Designing a nanobody against a putative quinol monooxygenase

The target, a putative quinol monooxygenase from Shimia, or possibly one domain of it: MRETVVVSFSTDERDADHVASALKTLAARARNMPGCVSYAATTVEDDPSEFHIRQKWDNATSWTEYLNSEAHFDFQIAVFGMLSDLTISKQAPLRSSRTLCLALAS

The starting binder, a 113-residue nanobody: EVQLVESGGGVVQPGGSLRLSCVASRIDISNTNMAWYRQTPGNQRDWLATISSRGRTAYADSVKGRFTVSRDNAKNTVYLQMNSLRPEDTALYYCRDLNFGYWGQGTLVTVSS

Modelled complex:
Amino acid sequence: MRETVVVSFSTDERDADHVASALKTLAARARNMPGCVSYAATTVEDDPSEFHIRQKWDNATSWTEYLNSEAHFDFQIAVFGMLSDLTISKQAPLRSSRTLCLALAS
Amino acid sequence: EVQLVESGGGVVQPGGSLRLSCVASRIDISNTNMAWYRQTPGNQRDWLATISSRGRTAYADSVKGRFTVSRDNAKNTVYLQMNSLRPEDTALYYCRDLNFGYWGQGTLVTVSS
């Protein structure tokens, strides 16, 4: 089952350019990993120190291998101590209305 | 609930050694990068050492050569071996799960003559 993961965090303004640069490197490496469907890193409009990383992986195993990867470790070292308010959200598609439609039709 | 619990802190003389432990529950650290931090009153937490899920390590310059991070995945535990302790190492020591951002509650290390 595909995994959609959104990672969010903020930085001190003085660290924002460094973190953005490190994140560009991570994103490029992650996109080349087995099972990566998509990997997009963005900042909040009007707040370049707040970051969102939207990721899609073929399955949970591929996402776990990414977490264990040298690319992920290198990023964590590059930004040590600079990230705050870290959240990780697994996303689900909106529930299929097929089951609801069948219930309403019956 | 995920918990990280540090232990092994205490009072030690300059030049002494301590080994800190961080035991994780409800999270399998064998697939997680882990780190040690410390904090003095009125200051932000300072990064000290990181150990990857595969055992690769990195250290802050201030502790390189004196501190060694290690892991025992069978015990779901990370260690910080601290040698040649100095009064400047007096702090509250935390472990952290870097992949998911969990923190421990900290263990106090006091280095005093």

The site is mostly helical. The target offers polar side chains at T64, E65, N68, E70 and Q76, and hydrophobic ones at W63, L67, F73 and I77, with F80 on a loop and I88 on a strand. All structures and effects described here are computational predictions, evaluated at the interface rather than measured. Each round makes substitutions in the incumbent, the best binder so far. Numbering is sequential along each chain and follows no antibody scheme.

1. In the starting binder, N31 touches target T64 and hydrogen-bonds to N68, while R54 forms a salt bridge with target E65. What does N31F/R54G do? Result: It is expected to hurt badly, and the binder cannot be placed reliably. Neither new side chain can keep the old polar bonds, a likely cost.

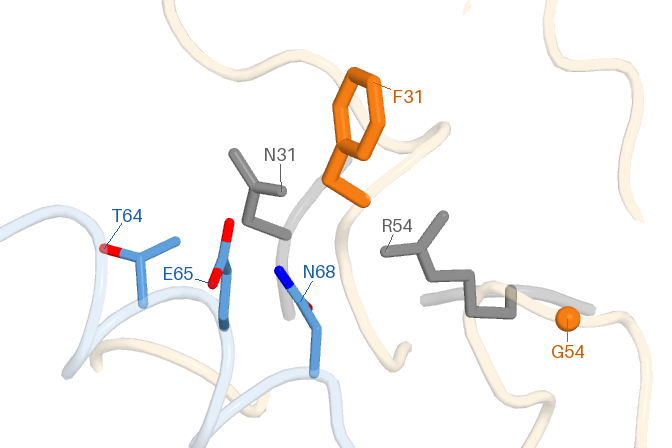
N31F/R54G beside target T64, E65 and N68, with old side chains gray, new ones orange and target residues blue. Only one of the repeated predictions is pictured each time, with dashes for its possible hydrogen bonds; a bond that most other predictions lack is treated as absent in the text.

2. Binder N99 hydrogen-bonds to target Q76 and touches L67, and binder F100 rests on target W63 and L67. How does N99D/F100I fare? Result: The pair is expected to hurt, and the pose is uncertain. Adding a charge and removing a ring may suit this hydrophobic patch poorly.

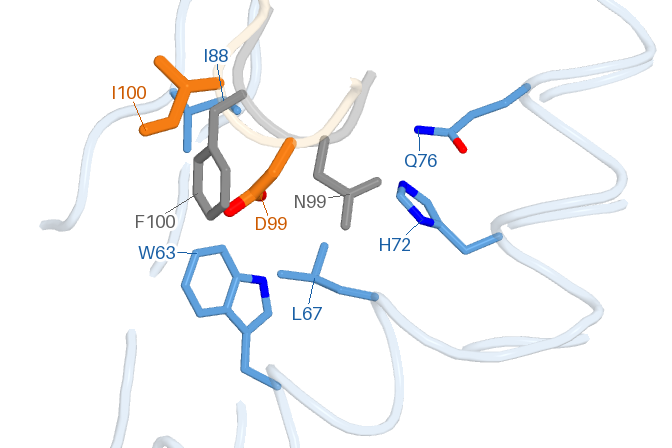
N99D/F100I laid onto the incumbent's pose, near target W63, L67, H72, Q76 and I88.

3. Binder S53 hydrogen-bonds to target N68, while binder L98 lies against target Q76 and makes a backbone hydrogen bond with it. What about S53E/L98S? Result: A large loss is predicted, with no dependable pose. Glutamate may be too long to replace serine's bond, and serine offers less packing surface than leucine.

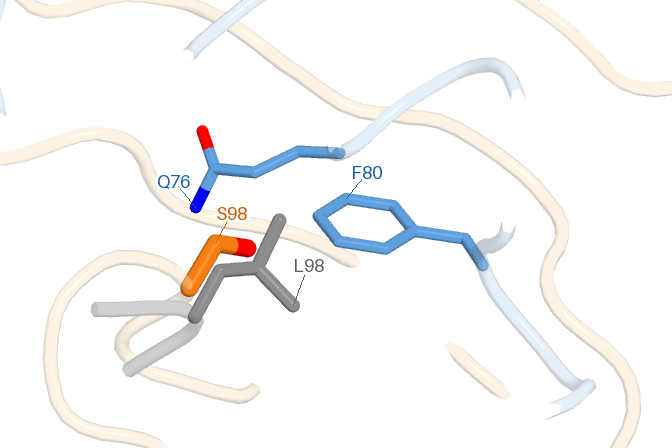
L98S with target Q76 and F80.

4. Binder R56 forms salt bridges with target E70 and D74 and leans on F73. What happens when R56H/N99V changes it along with N99, the partner of target L67 and Q76? Result: Little difference is expected, and the incumbent stays. The binder adopts another pose, with its H56 on target F80 and its V99 on target H18, so the tie says little about what the original pose tolerates.

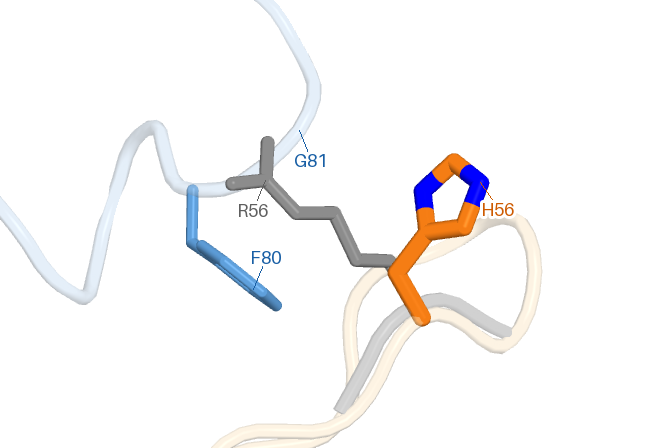
R56H near target F80 and G81, with the old binder laid onto the new pose.

5. Binder T32 only grazes target N68, to which binder S53 hydrogen-bonds. Does T32S/S53R help or hurt? Result: It is expected to hurt greatly, and no clear pose emerges. Arginine may be too bulky for serine's place, though its effect is not isolated.

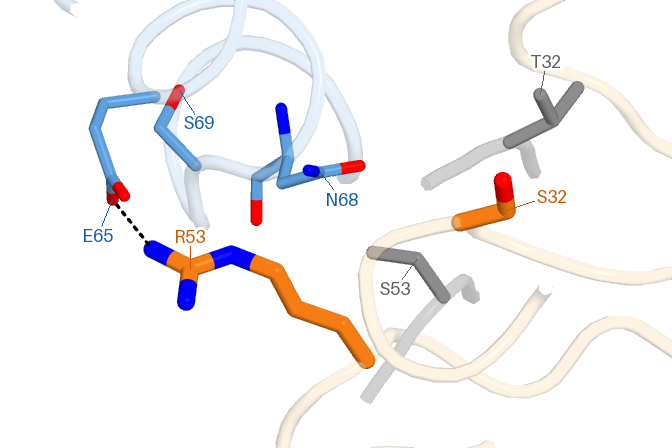
T32S/S53R with target E65, N68 and S69.

6. What follows from T32I/F100R, which alters the light contact with target N68 and the ring lying on target W63 and L67? Result: This is expected to hurt. The placement is uncertain, but charged arginine is plausibly a poor match for those hydrophobic partners.

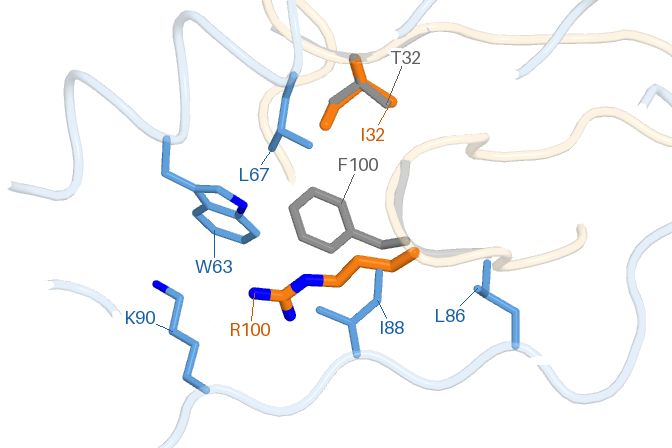
T32I/F100R laid onto the incumbent's pose, near target W63, L67, L86, I88 and K90.

7. Binder S52 sits against target F73, and binder R54 pairs with target E65. What is the effect of S52I/R54E in CDR2? Result: Predicted binding suffers heavily, with no trustworthy pose. The new glutamate may repel target E65, and isoleucine may crowd F73.

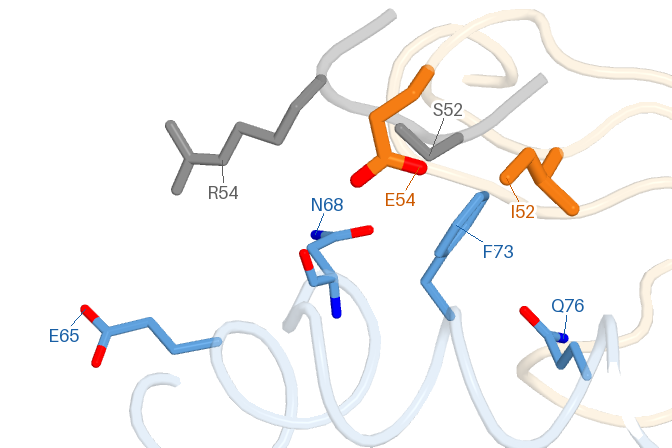
S52I/R54E with target E65, N68, F73 and Q76.

8. Binder L98 and N99 both hydrogen-bond with target Q76. How does L98F/N99Q compare? Result: It is expected to hurt severely, leaving the pose unresolved. Both side chains keep their general character but grow, which suggests limited room for CDR3 here.

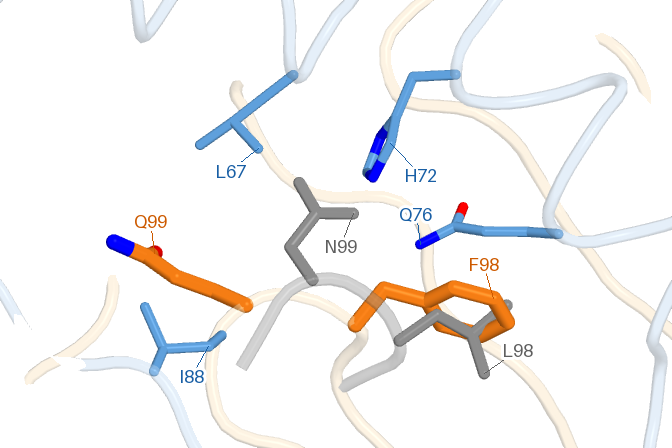
L98F/N99Q laid onto the incumbent's pose, near target L67, H72, Q76 and I88.

9. Binder A58 in CDR2 touches target I77, and binder R96 in CDR3 just brushes target L86. What does A58V/R96Q do? Result: It is expected to help greatly and becomes the incumbent. V58 reaches target F73 as well as I77, while Q96 has no steady partner. Binder N33 now meets target F73, binder R54 meets target N68, and binder Y37 hydrogen-bonds to the backbone of target G81. Binder N99 and F100 lose touch with target L67 and W63, respectively. Valine's fuller hydrophobic packing may explain the gain, but either substitution could contribute.

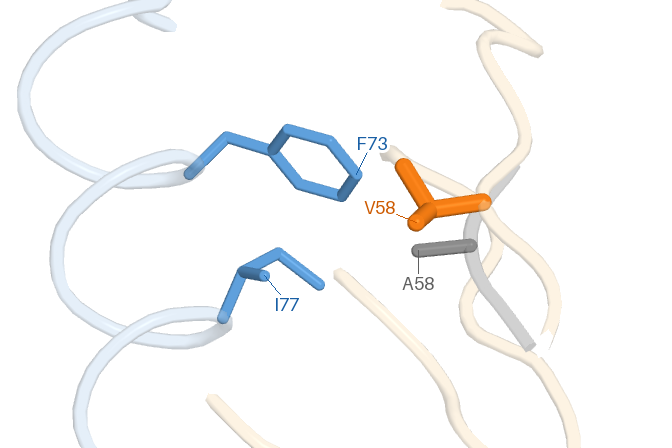
A58V with target F73 and I77.

10. Neither S30 nor T32, in the incumbent's CDR1, has a steady target contact. What comes of S30T/T32S? Result: The pair is expected to help and is carried forward. The new residues also lack steady partners, so the contacts do not explain the gain.

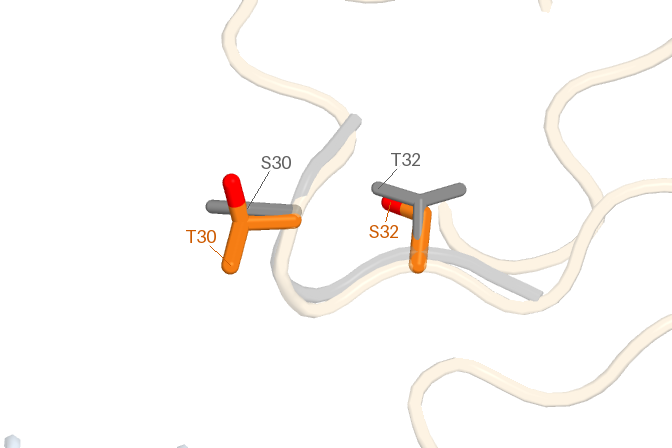
S30T/T32S, with no target residue close enough to draw.

11. Binder N31 touches target T64 and hydrogen-bonds to N68, and binder L98 holds target Q76. How does N31R/L98W fare? Result: It is expected to hurt badly. In a shifted pose, R31 forms a salt bridge with target E65 and a backbone hydrogen bond with N68, while W98 spreads over target F73, Q76, I77 and F80. CDR2 gains contacts with target E70 and the N68 backbone. However, binder N33 and S53 lose their original hydrogen bonds to target Q76 and N68, and binder T50 leaves target I77. The new contacts apparently cannot repay those losses.

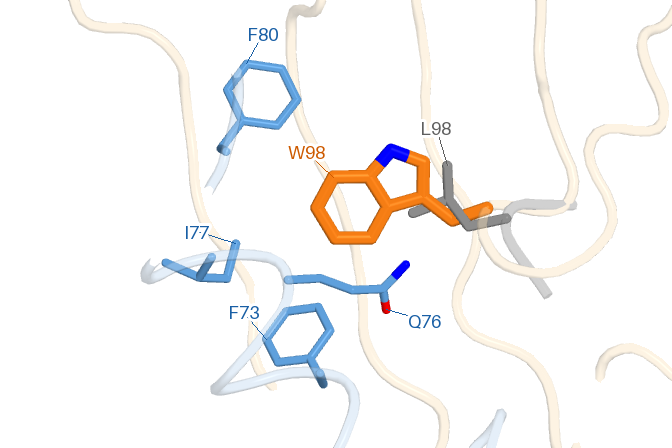
L98W near target F73, Q76, I77 and F80, with the old binder laid onto the new pose.

12. Binder T30 and Q96 make no lasting contact with the target. What about T30G/Q96R, which restores the starting arginine? Result: The change is expected to hurt. G30 only grazes target N68, and R96 target L83. These faint contacts offer no clear explanation, although glycine may loosen CDR1.

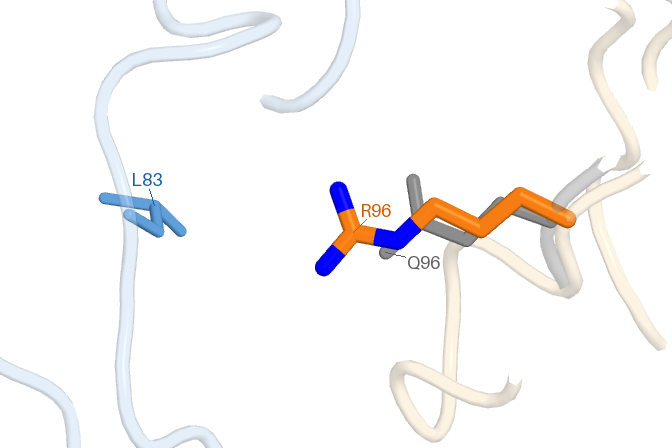
Q96R with target L83.

13. Binder N33 touches target F73 and, like binder L98, hydrogen-bonds with target Q76. Does N33L/L98F help or hurt? Result: A steep drop is predicted, and the binder finds no reliable placement. Leucine cannot supply asparagine's side-chain hydrogen bond, and a ring at 98 may again be too large.

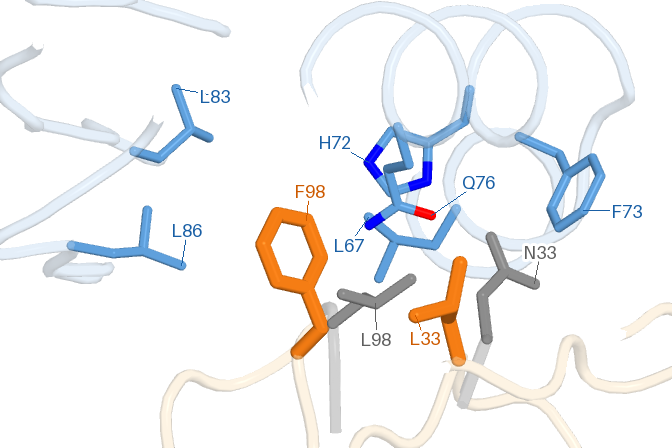
N33L/L98F with target L67, H72, F73, Q76, L83 and L86.

14. In the incumbent, N31 and R54 both lie against target N68, with N31 also hydrogen-bonding to it and touching target T64. What does N31T/R54T do? Result: It is expected to hurt greatly. T31 scarcely reaches target N68 and T54 has no steady partner, so threonine seems too short at both positions.

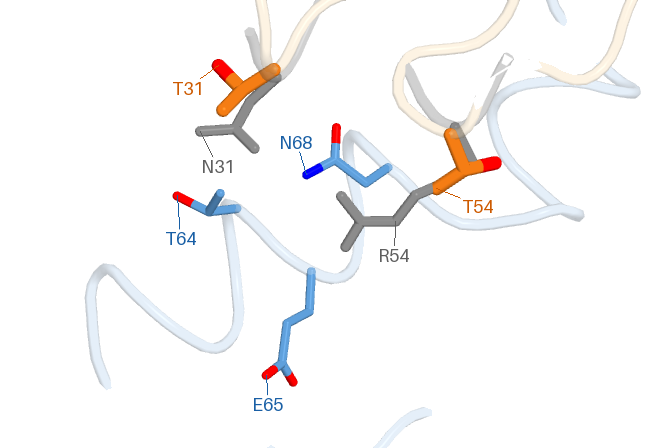
N31T/R54T with target T64, E65 and N68.

15. Binder V58 covers target F73 and I77, while binder N31 engages target T64 and N68. What is the effect of N31F/V58K? Result: Predicted binding falls sharply, without a convincing pose. Phenylalanine gives up a hydrogen bond and lysine brings charge to a hydrophobic surface, and either could be responsible.

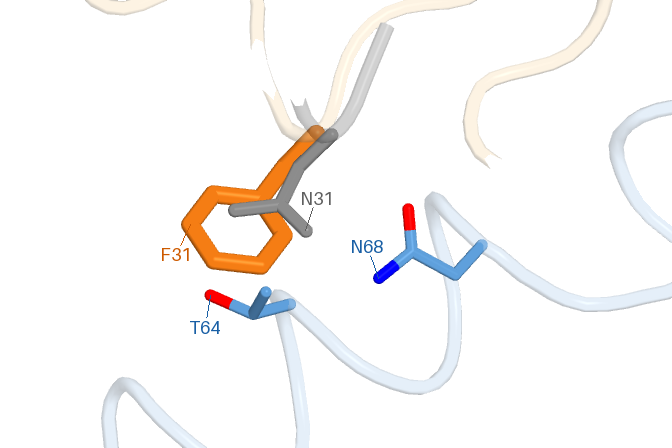
N31F with target T64 and N68.

16. Binder T50 and V58 in CDR2 both rest on target F73 and I77. How does T50I/V58W compare? Result: It is expected to help greatly and replaces the incumbent. I50 keeps both contacts and adds target F80, and W58 lies on target I77 and F80. Binder A35 and L98 also reach target F80, and binder W47 meets target G81, though binder N33 leaves target F73. Together the substitutions probably enclose the target's hydrophobic patch more fully.

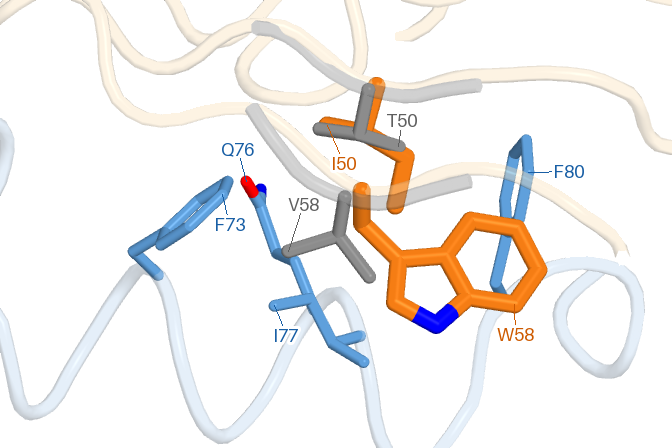
T50I/V58W with target F73, Q76, I77 and F80.

17. Binder S52 sits against target F73, and binder G101 just brushes target L86. What comes of S52E/G101Y? Result: The pair is expected to hurt severely, and the pose is uncertain. A charge beside target F73 may be unfavorable, and tyrosine may not fit where glycine does.

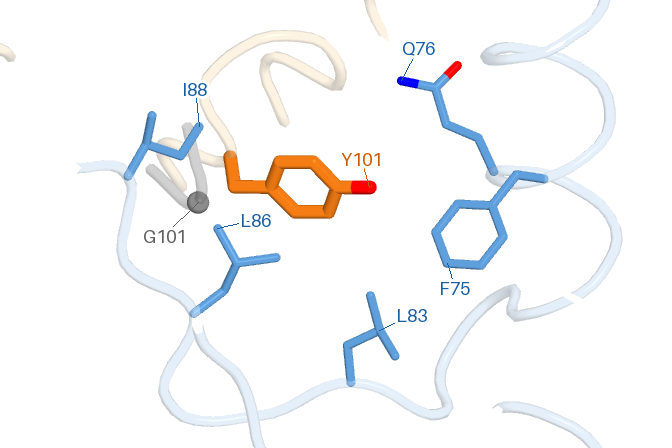
G101Y with target F75, Q76, L83, L86 and I88.

18. The incumbent's R54 pairs with target E65 and touches N68, and its N99 hydrogen-bonds to target Q76. How does R54S/N99I fare? Result: It is expected to hurt badly. S54 has no steady partner, and I99 touches target L67 instead of bonding to Q76. Packing also loosens between binder N31 and target N68, and between binder L98 and target F80. The lost polar bonds probably outweigh the new hydrophobic contact.

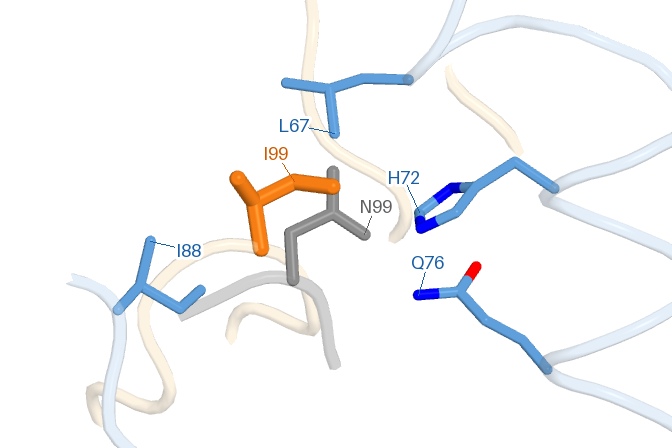
N99I with target L67, H72, Q76 and I88.

The best design is the one from round 16. It carries S30T/T32S/T50I/A58W/R96Q and is predicted to bind far better than the start.

Its sequence: EVQLVESGGGVVQPGGSLRLSCVASRIDITNSNMAWYRQTPGNQRDWLAIISSRGRTWYADSVKGRFTVSRDNAKNTVYLQMNSLRPEDTALYYCQDLNFGYWGQGTLVTVSS

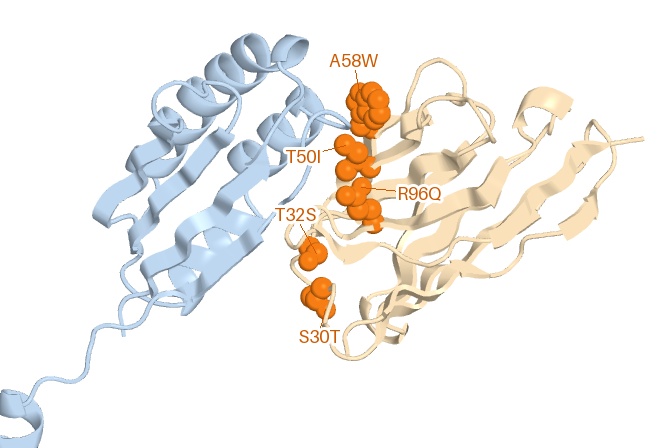
The whole final complex, with the target pale blue, the binder pale orange and side chains that differ from the start as orange spheres.

The predictions favor a binder that covers target F73, I77 and F80 with hydrophobic side chains. Binder I50 and W58 do this, joined around target F80 by binder A35, W47 and L98. Binder F100 supplies a ring for target W63 and I88. Binder T30, S32 and Q96 arrive in favorable rounds, but have no steady contacts to explain their value.

The predictions also favor keeping the starting polar partners: binder N31 and S53 for target N68, binder N33, N99 and L98, the last through a backbone bond, for target Q76, and binder R54 and R56 for target E65 and E70. Short, neutral side chains appear to suit the target's amides, and long, positive ones its glutamates.

Because the substitutions come in pairs, advice on any single position is an inference. With that caution, the predictions favor keeping N31, N33, R54 and F100, and avoiding larger or charged residues at binder positions 52 and 53, aromatic rings or serine at 98, and lysine at 58.